# Designing a minibinder against BgtE-20079

A methionine on a strand of BgtE-20079, a protein from the powdery mildew fungus Blumeria graminis, lies against two helices of an 89-residue minibinder. Around it, the target presents aromatic rings, charged side chains and accessible backbone. All structures and binding effects described here are computed, not measured.

Target: MKSTTLASVTVFLSMSFLAHALTGYDCEGENVSHEVIMGQVNKSYDDRARQNPEDTFFTNSRSFRGVEFPFRVSGAPASQSTVLIYFNNGREVLNVYLITSGNRIMCSPVKEWS

Starting binder: SLKEKLKQSIRELKKAFKKMKKGEVPPLFAIKAMFVEVDELIEAAEKAGNKKAVKELEKLEKMLENADDAPKETAEEVIEKLEEILKEQ

Here is the predicted structure of the unmutated complex.
Amino acid sequence: MKSTTLASVTVFLSMSFLAHALTGYDCEGENVSHEVIMGQVNKSYDDRARQNPEDTFFTNSRSFRGVEFPFRVSGAPASQSTVLIYFNNGREVLNVYLITSGNRIMCSPVKEWS
Amino acid sequence: SLKEKLKQSIRELKKAFKKMKKGEVPPLFAIKAMFVEVDELIEAAEKAGNKKAVKELEKLEKMLENADDAPKETAEEVIEKLEEILKEQ
């Protein structure tokens, strides 16, 4: 893959080290807390490391993986919704989406100290 | 399809860009979101066999990797280039 030959390791690592503020996400008015997000990221990361330690994800800083989990959105019909989190091998969150009724909606980062 | 994925990505990234201009979303988070969206568009273009779109999208990915000095300007340019690619579809 051509994208795997671009070595911008410093950019993504710097973002990880500079992200000291706790970041949650607003998904269509519902808050997905930083604690919930990192709990899911860490579990997915650790499960992947145990189940497939040879995955190129662990050696390619440009790759990312997703974890998806059920998430209730108030005011929605009875259909279930999930949250999808993309993260890299430094456990850095790249983006968060709400999956509802087959739609993928981008969530917005929010600082939890406000 | 690549065309529909481009429409969807541009719509969502424009919302994020508006929030960034208002100071509601940090520029670095917008850049990371764009990186994910562009990478997925590259996959869609590859599956469609659209080599021109792949090359154009890879240029955007490189721009996003080098956005540290001017993240707002980079985000704006990425959206503009995505719209140009959409018109070619």

Each candidate is built from and compared with the working design, the best binder so far.

## 1. Position 35

In helix 2, binder F35 rests against target F64. What does swapping F to L at position 35 do?

Result: A predicted loss. The binder shifts and L35 finds no lasting contact, although binder E65 settles against target R62. Leucine probably lacks the ring's reach and broad face.

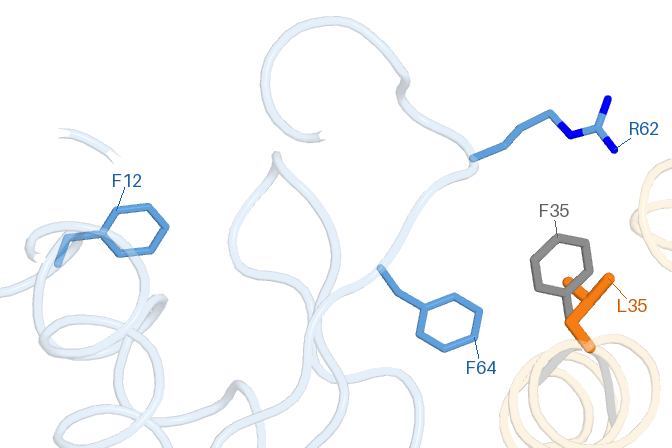
F to L at position 35 near target F12, R62 and F64, with the old side chain gray, the new one orange and target residues blue. Dashes in these pictures mark polar contacts in a single prediction; the text follows the consensus of the predictions, so the two can differ.

## 2. Position 40

Binder E40, in helix 2, hydrogen-bonds to target Y86 and forms a salt bridge with R104. How does E to V at position 40 fare?

Result: The swap is predicted to be neutral and is not kept. V40 only grazes R104. As the binder shifts, its F29 meets target M106 and its E65 meets R62, perhaps offsetting the missing bonds.

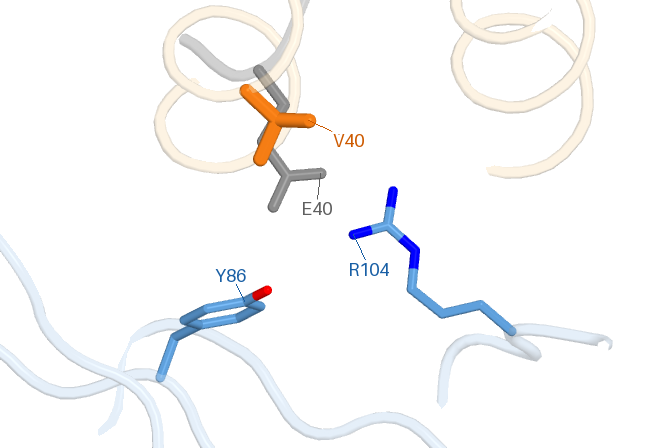
E to V at position 40, with target Y86 and R104.

## 3. Position 16

Binder A16, in helix 1, just brushes target M106. What follows from A to D at position 16?

Result: It is predicted to be deleterious, and the binder cannot be placed reliably. A carboxylate may be costly beside the nonpolar methionine.

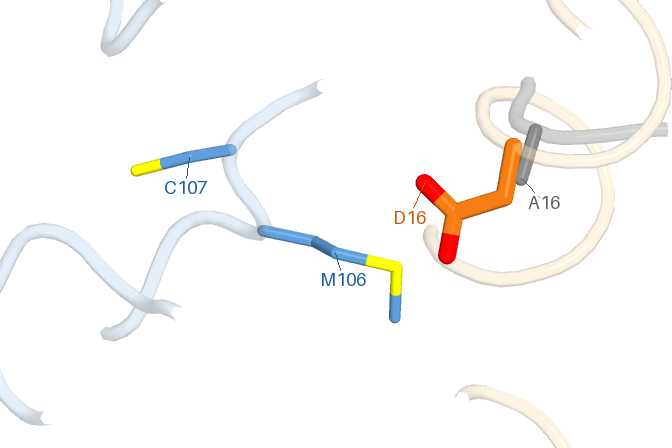
A to D at position 16, overlaid on the earlier pose, with target M106 and C107.

## 4. Position 33

In helix 2, binder A33 sits against target M106. What is the effect of A to M at position 33?

Result: The outcome is a predicted loss. Binder M33 reaches target N95, M106 and P109, and new contacts appear elsewhere, but the binder moves. The longer side chain probably disturbs a close fit.

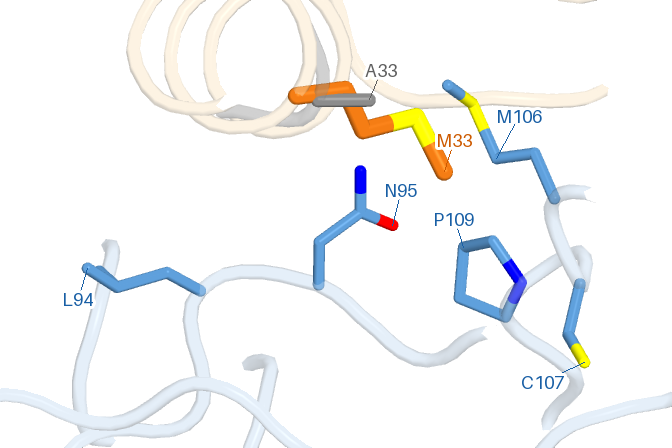
A to M at position 33, with target L94, N95, M106 and P109.

## 5. Position 39

Binder D39, in helix 2, lies against target F64. How does D to V at position 39 compare?

Result: A predicted gain, and V39 joins the working design. The partner is still F64, but a nonpolar side chain likely suits that ring better than a charge that must shed water.

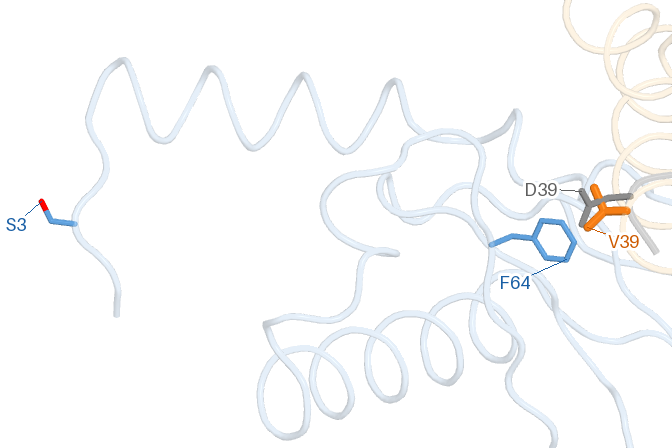
D to V at position 39, with target S3 and F64.

## 6. Position 35

Binder F35 also leans on target F64. What happens with F to K at position 35?

Result: Lysine is predicted to be deleterious. The pose changes and K35 holds no consistent contact. As with leucine, the missing aromatic surface is the likely cause.

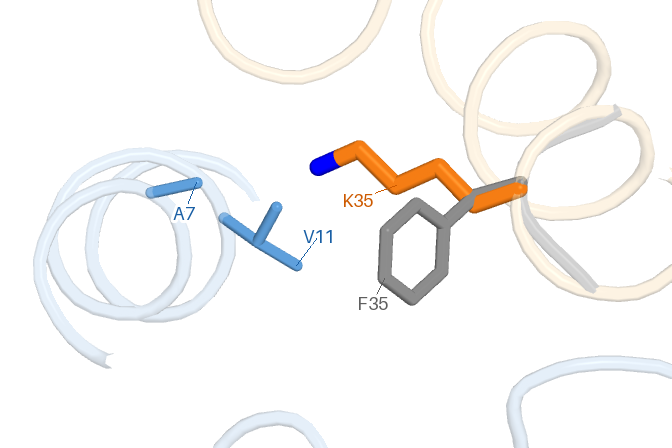
F to K at position 35, with the old binder overlaid on the new pose, near target A7 and V11.

## 7. Position 33

The methyl group of binder A33 touches target M106. What does A to N at position 33 bring?

Result: A large predicted loss, with no dependable pose. Asparagine adds bulk and polarity where there may be little room for either.

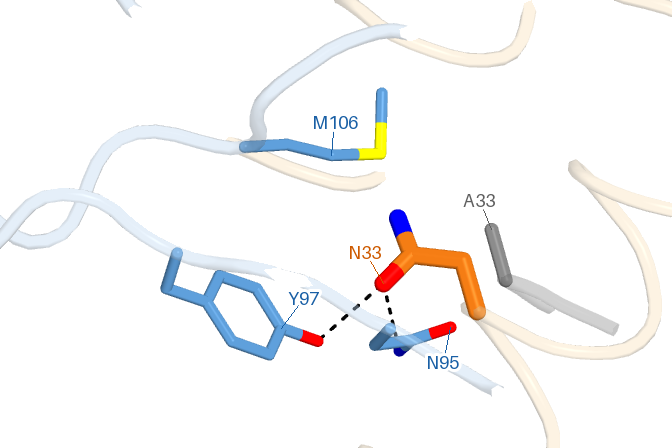
A to N at position 33, with target N95, Y97 and M106.

## 8. Positions 12, 16 and 32

In helix 1, binder E12 touches target M106 and hydrogen-bonds to its backbone, while A16 grazes it. Binder K32, in helix 2, pairs with target E92 and lies along L94. What comes of combining E to M at position 12, A to T at position 16 and K to L at position 32?

Result: The set is predicted to be strongly deleterious, leaving the binder's placement uncertain. Giving up the hydrogen bond and salt bridge could be responsible, but no single swap can be blamed.

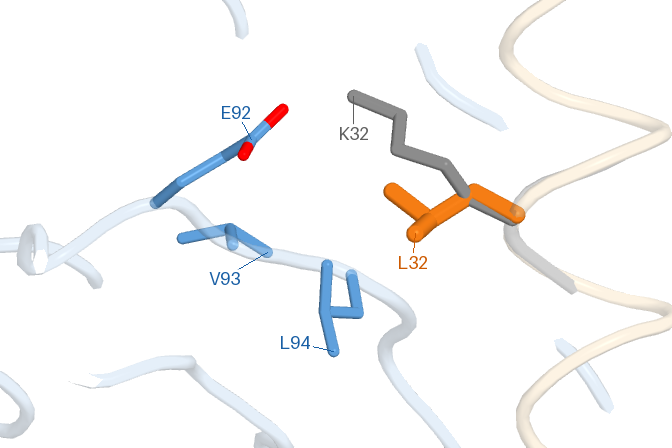
K to L at position 32, overlaid on the earlier pose, with target E92, V93 and L94.

## 9. Position 26

Binder P26, in the loop before helix 2, makes glancing contact with target P109. How does P to E at position 26 fare?

Result: The swap is predicted to be beneficial and enters the working design. E26 forms a salt bridge with target K111. The binder shifts and its A33 eases off target M106, but the new charge pair apparently outweighs this.

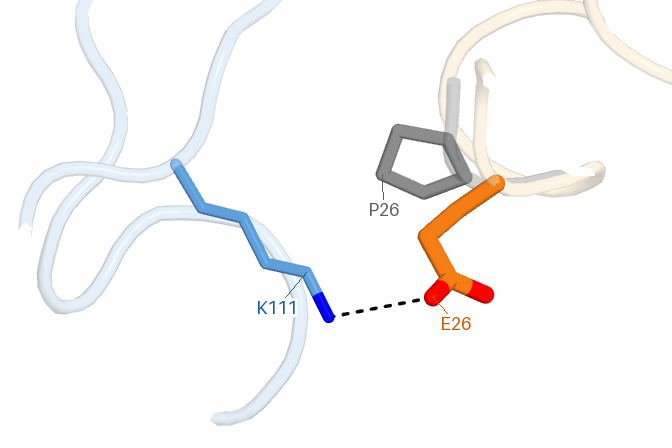
P to E at position 26, with the old binder overlaid on the new pose, beside target K111.

## 10. Position 12

Binder E12 meets target M106 through both packing and a hydrogen bond to the backbone. What does E to W at position 12 do?

Result: It brings a large predicted loss. W12 covers target I105 and M106 without that bond, and the shifted binder also loses the hydrogen bond from its Q8 to the target R104 backbone. Added surface seems a poor substitute for these bonds.

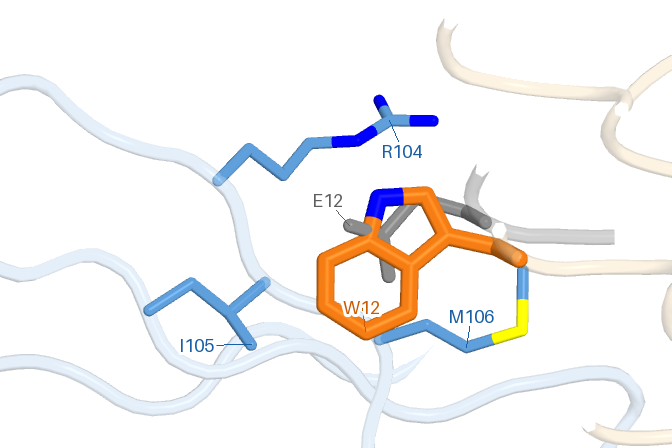
E to W at position 12, with target R104, I105 and M106.

## 11. Position 12

Starting again from binder E12, bonded to the target M106 backbone, what is the effect of E to N at position 12?

Result: Asparagine is predicted to be strongly deleterious. N12 still touches M106, as binder A33 now does, but bonds to the target R104 backbone instead, and the pose moves. The shorter, uncharged side chain probably cannot reproduce glutamate's bond.

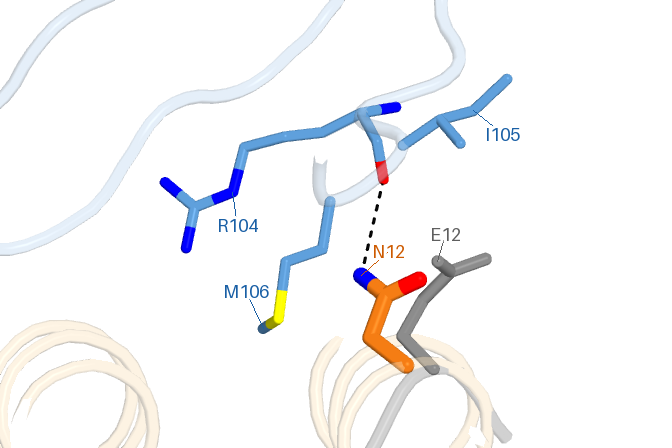
E to N at position 12, with target R104, I105 and M106.

## 12. Position 37

Binder E37, in helix 2, hydrogen-bonds to target Y97, nestles against Y97 and M106, and forms a salt bridge with R104. What follows from E to P at position 37?

Result: The predicted loss is large. P37 only skims target N95 and Y97. The binder resettles, making some new bonds but losing contacts from its Q8, E12 and F35. Proline removes the carboxylate and likely distorts the helix too.

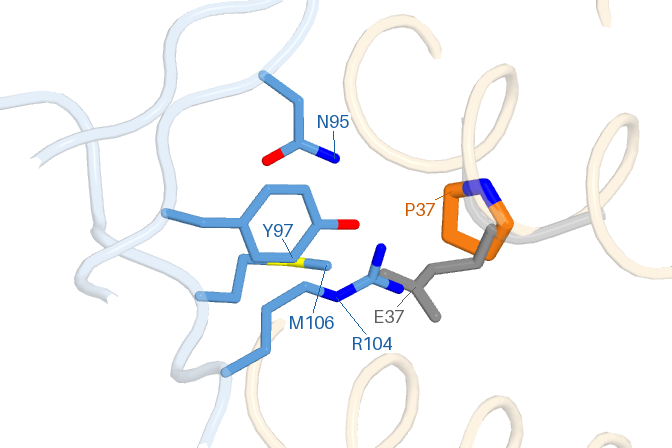
E to P at position 37, with target N95, Y97, R104 and M106.

## 13. Position 12

Binder E12 still holds the backbone and side chain of target M106. How does E to M at position 12 fare by itself?

Result: A predicted loss, though smaller than with tryptophan or asparagine. M12 lies against target Y97 and M106, and binder A33 regains M106, but the bonds from binder positions 8 and 12 to the target backbone disappear. Methionine may mimic glutamate's shape without replacing its hydrogen bond.

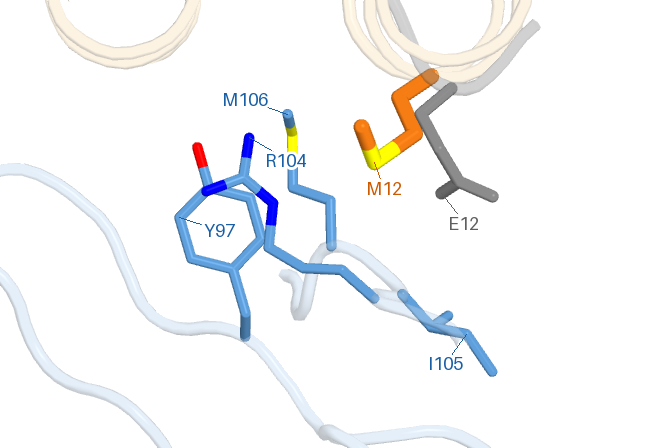
E to M at position 12, with target Y97, R104, I105 and M106.

## 14. Position 68

Binder D68 sits in a loop with no persistent target contact. What does D to E at position 68 do?

Result: It is predicted to be neutral, so D68 stays. E68 keeps the charge and merely brushes target V11, probably too lightly to matter.

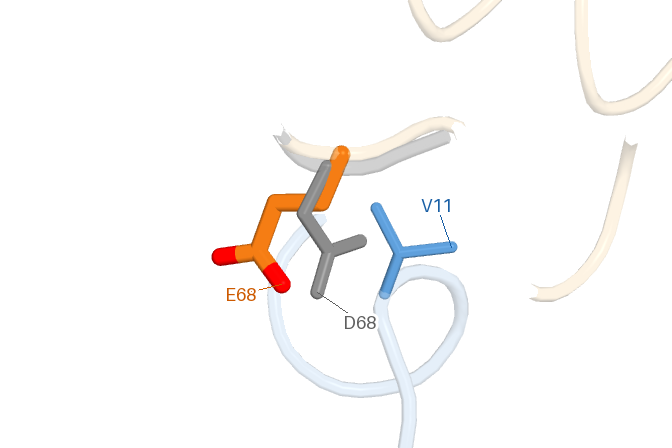
D to E at position 68, with target V11.

## 15. Positions 12, 24 and 62

Binder E12 bonds to the target M106 backbone, loop residue E24 grazes target P109, and binder K62 in helix 3 has no regular partner. What comes of E to Y at position 12, E to L at position 24 and K to L at position 62?

Result: Together they give a large predicted loss. Y12 rests on target I105 and M106 without the backbone bond, and neither leucine engages the target. Binder V36 picks up target N95. Earlier candidates make position 12 the likely cause, though this one does not isolate it.

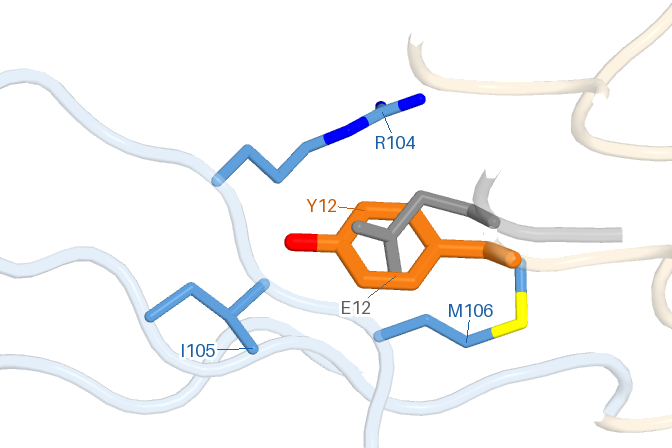
E to Y at position 12, with target R104, I105 and M106.

## 16. Positions 16, 28 and 84

Binder A16 lightly touches target M106, L28 in helix 2 contacts target M15, and E84 in helix 4 has no stable contact. What is the effect of A to M at position 16, L to V at position 28 and E to K at position 84?

Result: The combination is predicted to be beneficial, and all three swaps pass into the working design. Binder M16 and L13 now press against target M106, V28 keeps target M15, and K84 remains unengaged. Fuller nonpolar cover of M106 is a plausible reason, but the individual contributions are unknown.

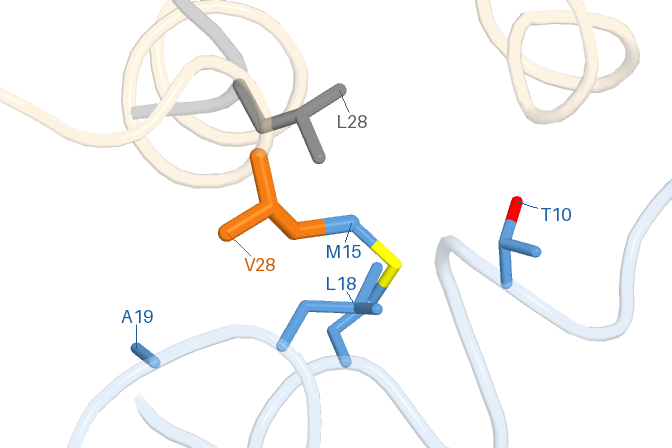
L to V at position 28, with target T10, M15, L18 and A19.

## 17. Position 32

Binder K32 forms a salt bridge with target E92, hydrogen-bonds to the V93 backbone and lies along L94. How does K to R at position 32 compare?

Result: Arginine is predicted to be neutral, and lysine is retained. R32 preserves those interactions and adds target F12, while binder E26 leans on target K111. Either long, positive side chain appears to serve.

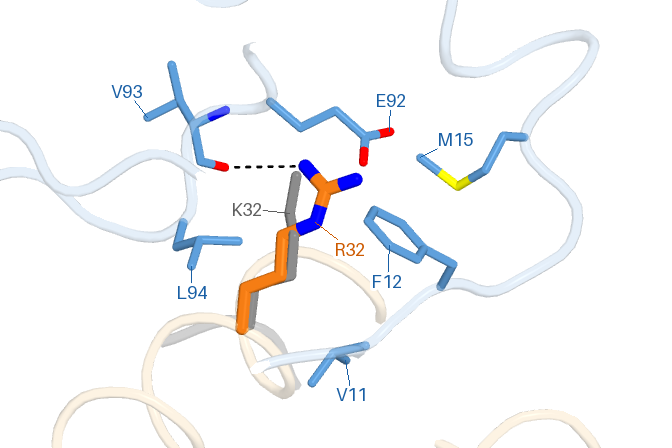
K to R at position 32, with target F12, E92, V93 and L94.

## 18. Positions 25, 33 and 64

Binder V25, in a loop, rests on target P109. Binder A33 now only skirts target L94, N95, Y97 and M106, and binder L64 in helix 3 grazes target V11. What happens with V to A at position 25, A to V at position 33 and L to R at position 64?

Result: A large predicted loss, and no trustworthy pose emerges. Crowding at position 33 would fit earlier candidates, but reduced cover of P109 or the new charge could also contribute.

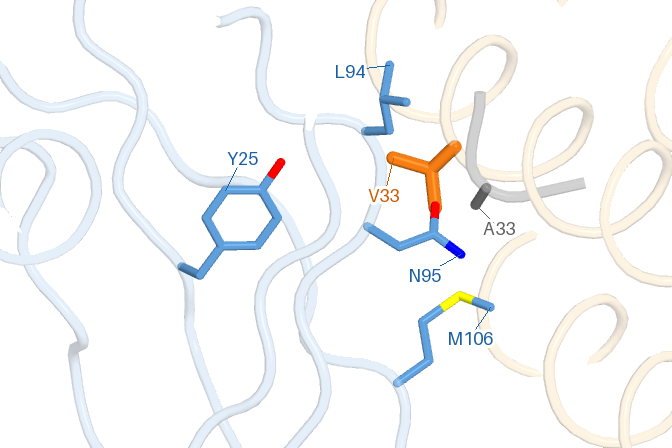
A to V at position 33, with target Y25, L94, N95 and M106.

## 19. Position 33

Binder A33 is in light contact with target L94, N95, Y97 and M106. What does A to G at position 33 do?

Result: Glycine is predicted to be deleterious, even though its backbone hydrogen-bonds to that of target L94 and binder V36 reaches target N95. The contacts do not explain this. Glycine may loosen the helix or leave a small gap.

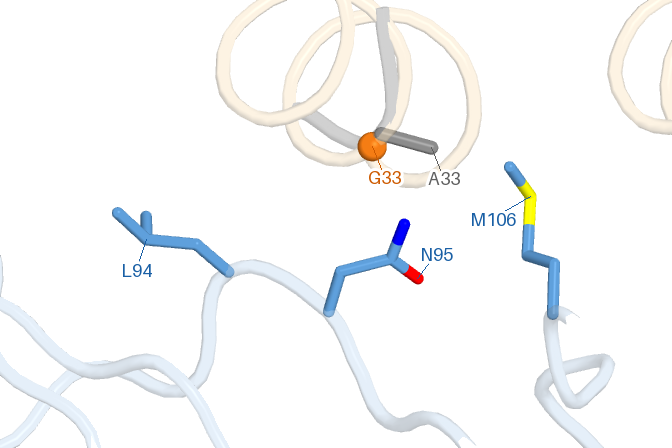
A to G at position 33, with target L94, N95 and M106.

## What the target wants

Candidate 16 is the best design overall, with a confidently modelled interface and a large predicted gain over the start. It carries M16, E26, V28, V39 and K84.

Final binder: SLKEKLKQSIRELKKMFKKMKKGEVEPVFAIKAMFVEVVELIEAAEKAGNKKAVKELEKLEKMLENADDAPKETAEEVIEKLEKILKEQ

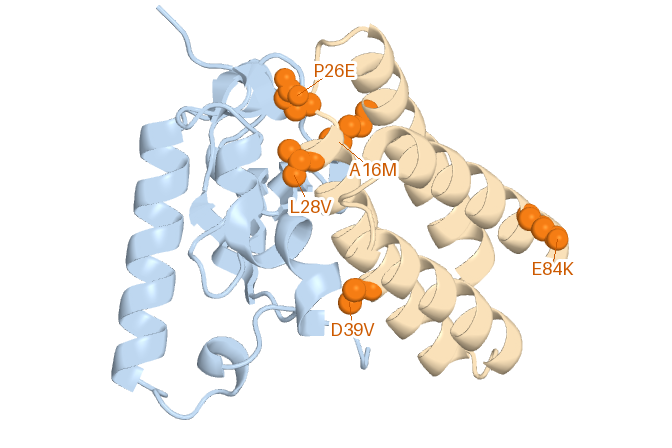
The final complex, with the target pale blue, the binder pale orange and side chains that differ from the start as orange spheres.

The predictions favor polar anchors around target M106. Glutamate at binder position 12 bonds to that residue's backbone and outperforms every replacement tried, with binder Q8 holding the R104 backbone nearby. Binder E37 engages target Y97 and R104, whereas E40 can give way to valine with little predicted change. Elsewhere, the predictions favor complementary charges: glutamate at position 26 for target K111, and lysine or arginine at position 32 for target E92.

Nonpolar patches appear to want nonpolar partners. Target F64 is best served by phenylalanine at binder position 35 and valine at 39, beside V36. Binder L13 and M16 cover target M106, though M16 was tried only with other swaps, and binder V25 and F29 cover target P109. Position 33 favors alanine over both larger residues and glycine.

The predictions argue against aspartate at position 16, proline at 37, removing the ring at 35, and trading the backbone hydrogen bond at 12 for extra bulk.